Q: The target is the Streptomyces type I-E CRISPR-associated protein Cse2/CasB: MRVVRRACSTPAGRSDLRRGLNIVLADLEHPTGDAGESRWPLYTHLMAAGYQPPATANAELPRLLVAALYATHDAPNPRTFETTGAAPEAPFKPWHNLGWSFATACHRGVMTRDNATGTLGYLAELDQTTLQREIPAVVERLRSAKVRIIWPLLLKDLLRWPHQPAQVRLDWARSFHSTDSEETVK

The starting minibinder is: SILLKFVKKLIKQAKELVKQAKNNPELKKEAEELLKEAEELYEQVKADPNADKPKIDNDKDLVEDDPELKADIVEERIDEDKAMLAQ

How does it sit?

A: Mainly through its third helix and the preceding loop. The helix lies against target Phe92 and Pro152, while acidic side chains from both segments pair with target arginines. All structures and binding changes here are computed predictions, not observations.

Q: How does Glu76Asp affect the bound state?

A: It is predicted to destabilise it. Binder Glu76, in the third helix, forms a salt bridge with target Arg5 and rests against Phe92 and Pro152. Aspartate keeps the charge with less reach, but the mutant has no reliable pose to show whether that matters.

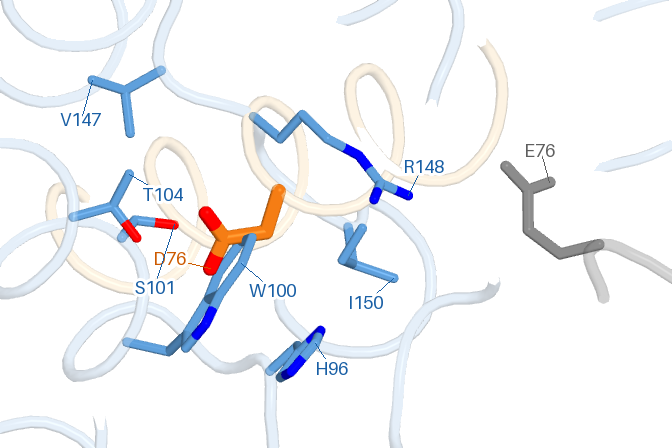
Glu76Asp overlaid on the earlier pose near target Arg148 and Ile150, with the old side chain gray, the new one orange and target residues blue. Only one of the repeated predictions is pictured each time, with dashes for its possible hydrogen bonds; the text counts only contacts that most of the models share.

Q: Will Leu27Glu with Asp66Val let the binder engage more strongly?

A: No, about as strongly, by prediction. Binder position 27, in the second helix, stops grazing target Pro91, and loop position 66 loses its salt bridge to target Arg63. The binder sits differently, which may offset those losses.

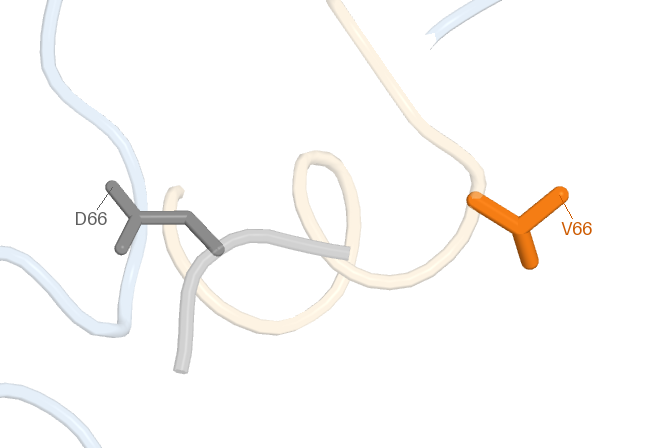
Asp66Val, with the old binder overlaid on the new pose and no target residue close enough to draw.

Q: If the binder carried Glu76Ala, would binding get stronger?

A: No, predicted binding stays about the same. Alanine still touches target Phe92 but gives up Arg5, while binder Asp57 gains hydrogen bonds to target Ala55 and Thr56. The salt bridge seems dispensable here, so aspartate may suffer from a misplaced charge or its poorer fit in helices.

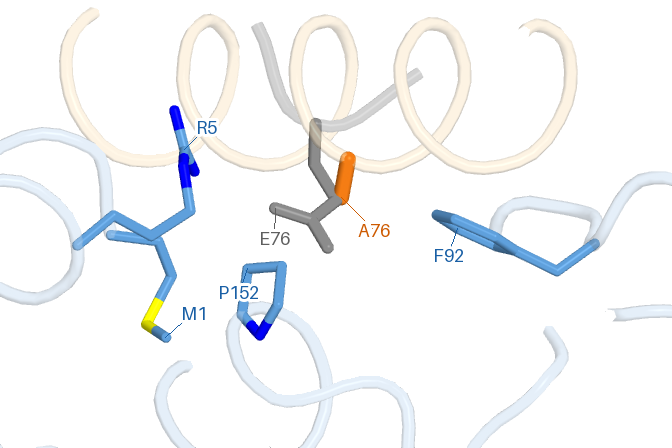
Glu76Ala beside target Arg5, Phe92 and Pro152.

Q: What is the net effect of Glu80Phe?

A: A predicted gain in binding, making this mutant the incumbent, the design that further swaps build on. Binder Glu80, in the third helix, pairs with target Arg148 and hydrogen-bonds to the Phe92 backbone. Phenylalanine instead lies against target Pro88, Phe92, His96 and Arg148, a ring-rich patch that seems to prefer aromatic packing to charge.

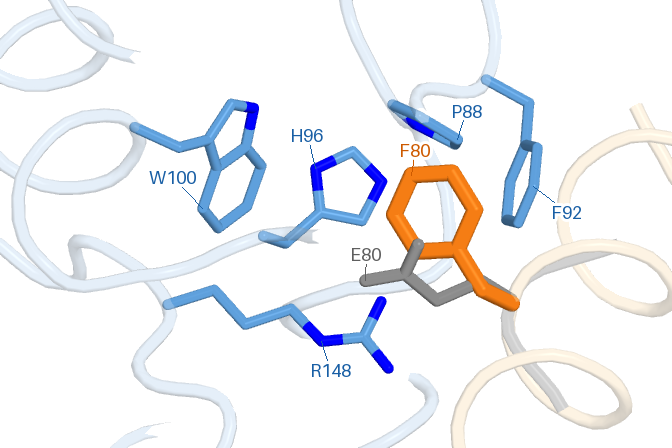
Glu80Phe among target Pro88, Phe92, His96 and Arg148.

Q: Does Asp59Lys with Glu76Ala lose or gain affinity against that incumbent?

A: It loses a great deal of predicted affinity. Binder Asp59, in the loop, only brushes target His163, whereas binder Glu76 holds target Arg5, Ile150 and Pro152. No dependable pose emerges, and neither swap can be blamed alone.

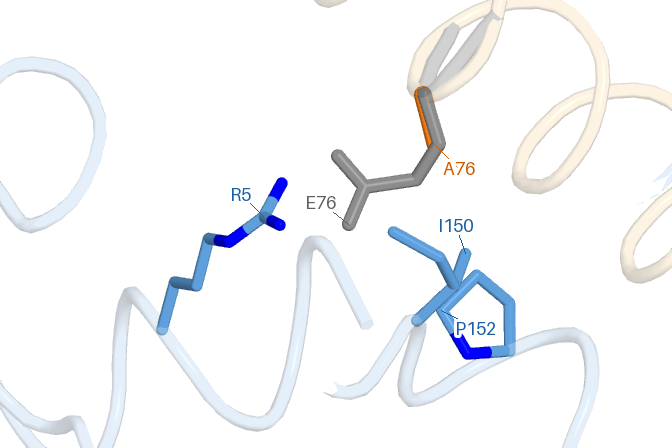
Glu76Ala overlaid on the earlier pose near target Arg5, Ile150 and Pro152.

Q: What do Lys60Leu and Ala83Leu together do to the bound state?

A: The modelled complex is greatly destabilised. In the incumbent, loop residue Lys60 leans on target Gln164, and third-helix Ala83 has no lasting contact. Both swaps add hydrophobic surface, but the mutant cannot be placed with confidence, leaving the cause unclear.

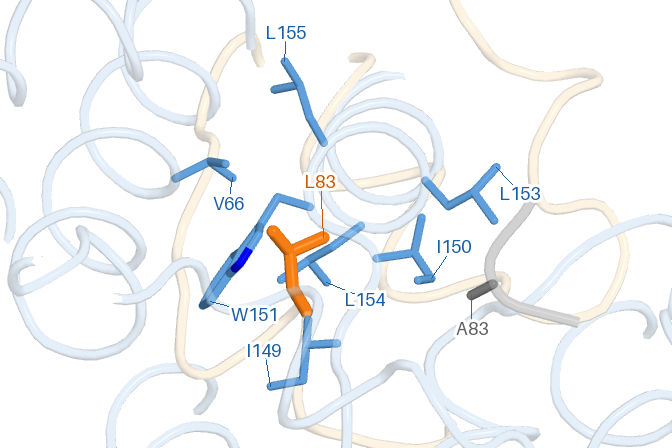
Ala83Leu overlaid on the earlier pose near target Ile150, Trp151 and Leu153.

Q: Will Asp59Lys with Asp81Leu make the binder engage more strongly?

A: Yes, it is predicted to, and both swaps carry forward. Binder position 59 still only grazes target His163, and Leu81, in the third helix, makes no steady contact. Elsewhere, binder Glu30 gains target Pro91 and a salt bridge to Lys93, while binder Leu69 moves from target Lys156 to Leu155. The benefit may be indirect and cannot be assigned to either swap.

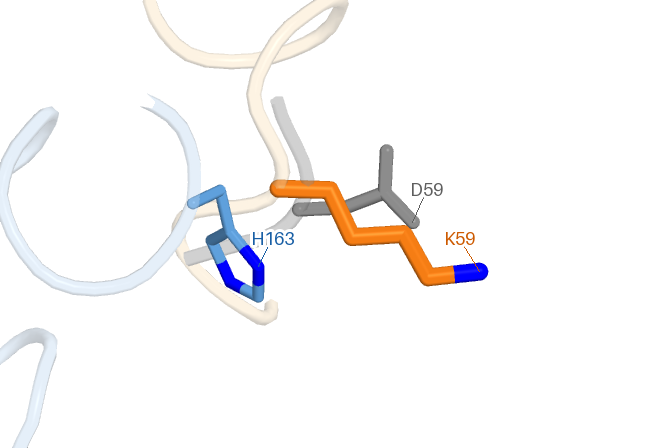
Asp59Lys beside target His163.

Q: If the incumbent carried Asn58Tyr, would binding strengthen?

A: Yes, predicted binding strengthens, and this becomes the incumbent. The loop asparagine touches target Ala59 and hydrogen-bonds to the Leu159 backbone. Tyrosine packs against both and hydrogen-bonds to target Arg63, so a ring with a polar tip appears to suit this mixed surface. Binder Leu27, Phe80 and Leu81 also settle onto target Pro91.

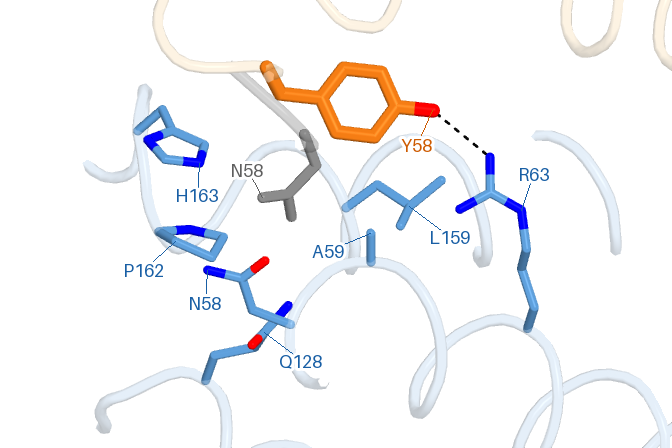
Asn58Tyr among target Ala59, Arg63 and Leu159.

Q: What is the net effect of Glu64Gln?

A: Essentially none on computed binding. Binder Glu64, in the loop, pairs with target Arg160 and hydrogen-bonds to Gln164, while the neutral replacement merely skims the latter. The salt bridge may be worth little, or the renewed contact of binder Leu69 with target Lys156 may compensate.

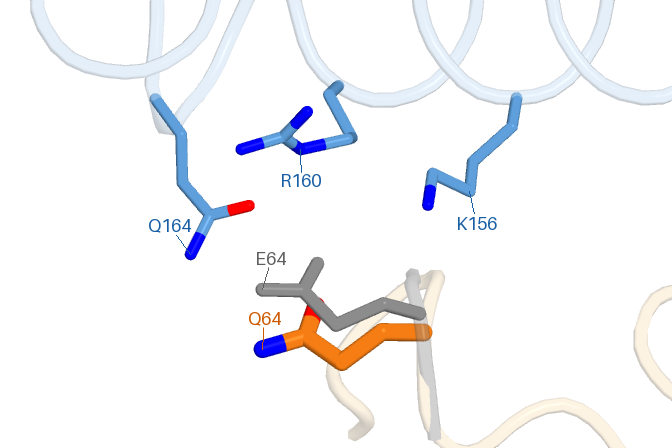
Glu64Gln near target Lys156, Arg160 and Gln164.

Q: Does Tyr58Phe with Ala83Gly lose or gain affinity?

A: It loses predicted affinity. Binder Phe58 keeps target Ala59 and gains a backbone hydrogen bond to His163, but lets go of Arg63 and Leu159. Glycine hardly reaches target Pro88, where alanine packs, and may loosen the helix. Either swap could contribute.

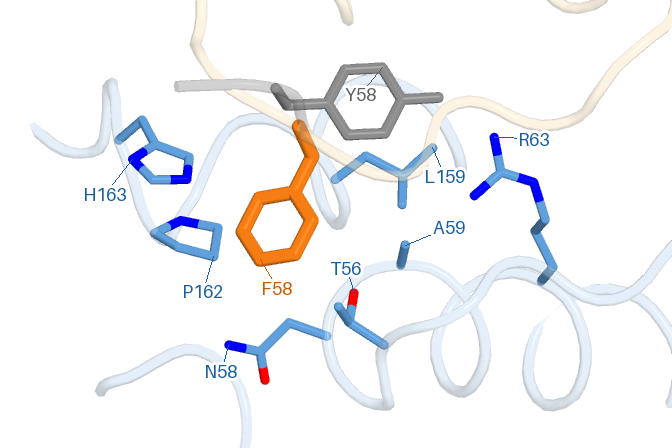
Tyr58Phe among target Ala59, Arg63, Leu159 and His163.

Q: How do Phe6Lys and Phe80Glu together affect the bound state?

A: They are predicted to destabilise it greatly. Binder position 6, in the first helix, loses its packing against target Arg2, which lysine may repel. Binder Glu80 regains its polar bonds but loses target Pro88 and Ile150. The pose shifts, and binder Asp66 parts from target Arg63. This fits the earlier preference for Phe80, though the swaps' shares are unknown.

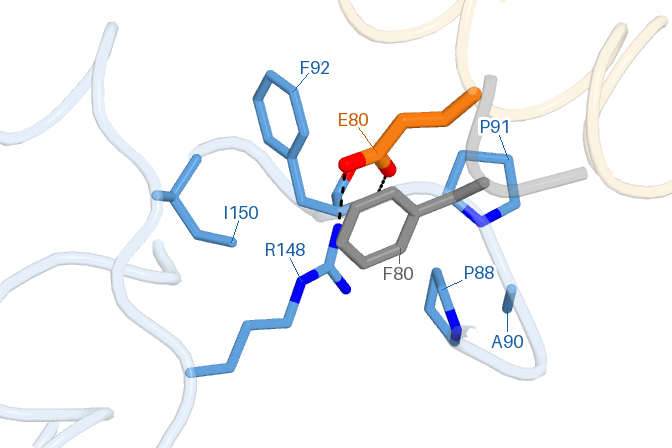
Phe80Glu among target Pro88, Phe92, Arg148 and Ile150.

Q: Will Tyr58Phe alone let the binder engage more strongly?

A: No, less strongly, by prediction. The ring still meets target Ala59 and Leu159, but without the hydroxyl it cannot hydrogen-bond to Arg63. Binder Leu69 also slips from target Leu155 and Leu159 to Lys156. With the swap isolated, the hydroxyl appears to matter.

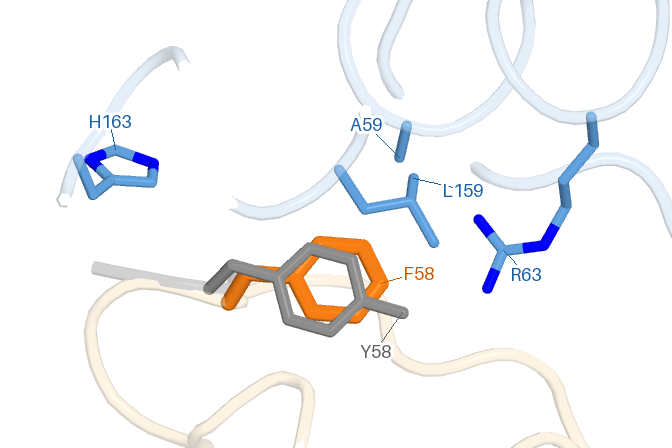
Tyr58Phe beside target Ala59, Arg63 and Leu159.

Q: If the binder carried Lys59Tyr, would binding get stronger?

A: No, it is expected to weaken sharply. Binder Lys59 rests on target His163 in the incumbent. A bulky ring may fit this loop poorly, but there is no trustworthy pose to confirm that.

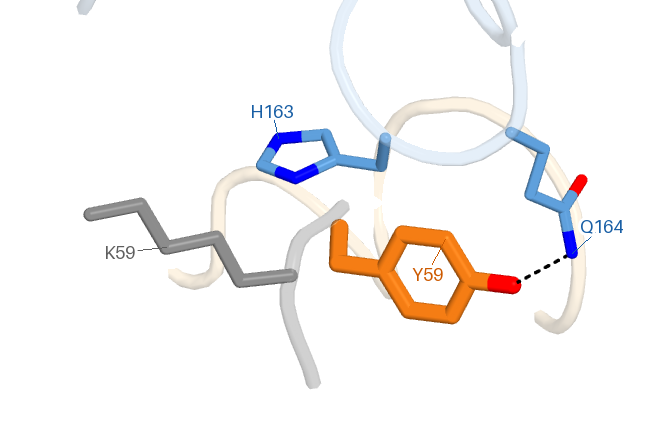
Lys59Tyr near target His163 and Gln164.

Q: What is the net effect of Leu69Arg?

A: A large loss in predicted binding. Binder Leu69, in the third helix, nestles against target Leu155 and Leu159. The mutant's placement is uncertain, but arginine would plausibly bring charge into a hydrophobic patch beside the target's positive Lys156.

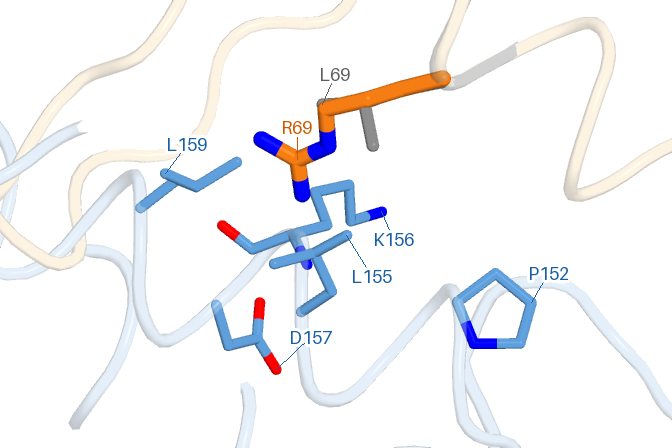
Leu69Arg overlaid on the earlier pose near target Leu155, Lys156 and Leu159.

Q: Does Glu76Met with Phe80Leu lose or gain affinity?

A: Predicted affinity falls steeply. Methionine cannot form the salt bridge to target Arg5, and leucine lacks the broad ring that spans target Pro88, Pro91, Phe92, Arg148 and Ile150. No reliable pose results, and the two effects cannot be separated.

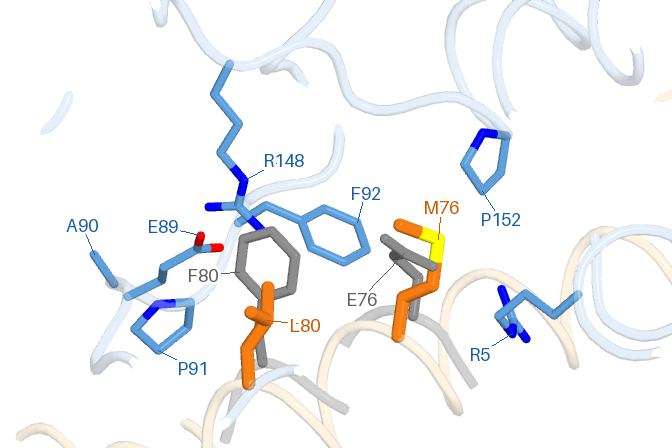
Phe80Leu and Glu76Met near target Arg5, Phe92, Arg148 and Pro152.

Q: Which design ranks best overall?

A: The one carrying Asn58Tyr, Asp59Lys, Glu80Phe and Asp81Leu. It has a confidently modelled interface and is predicted to bind far better than the start.

Its sequence is: SILLKFVKKLIKQAKELVKQAKNNPELKKEAEELLKEAEELYEQVKADPNADKPKIDYKKDLVEDDPELKADIVEERIDFLKAMLAQ

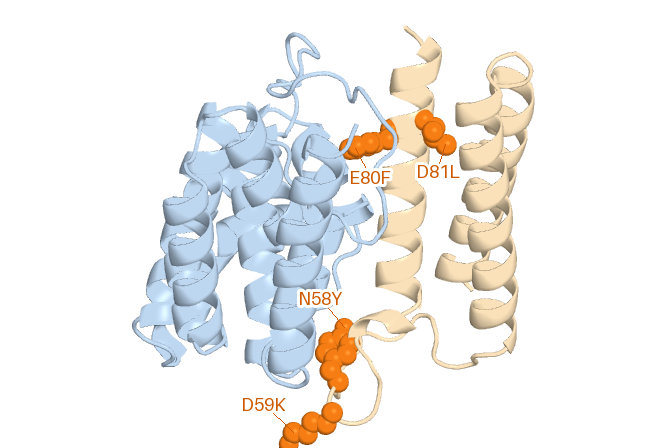
The final complex, with the target pale blue, the binder pale orange and side chains that differ from the start as orange spheres.

Q: What does this target want from a binder?

A: The predictions favor aromatic anchors: phenylalanine at binder position 80 for the patch around target Phe92, and tyrosine at 58 to pack against target Leu159 while hydrogen-bonding to Arg63. Between them, they favor a hydrophobic Leu69 on the target's leucines. Binder Lys59 and Leu81 help as a pair, and Phe6, Ile73 and Met84 supply further packing.

Salt bridges look more negotiable, since those of binder Glu64 and Glu76 can each go at little predicted cost in at least one setting. Keeping Glu76 is still safer, as both double mutants that replace it fare badly. The predictions argue against aspartate at binder position 76, arginine at 69, tyrosine at 59 and removing the hydroxyl at 58.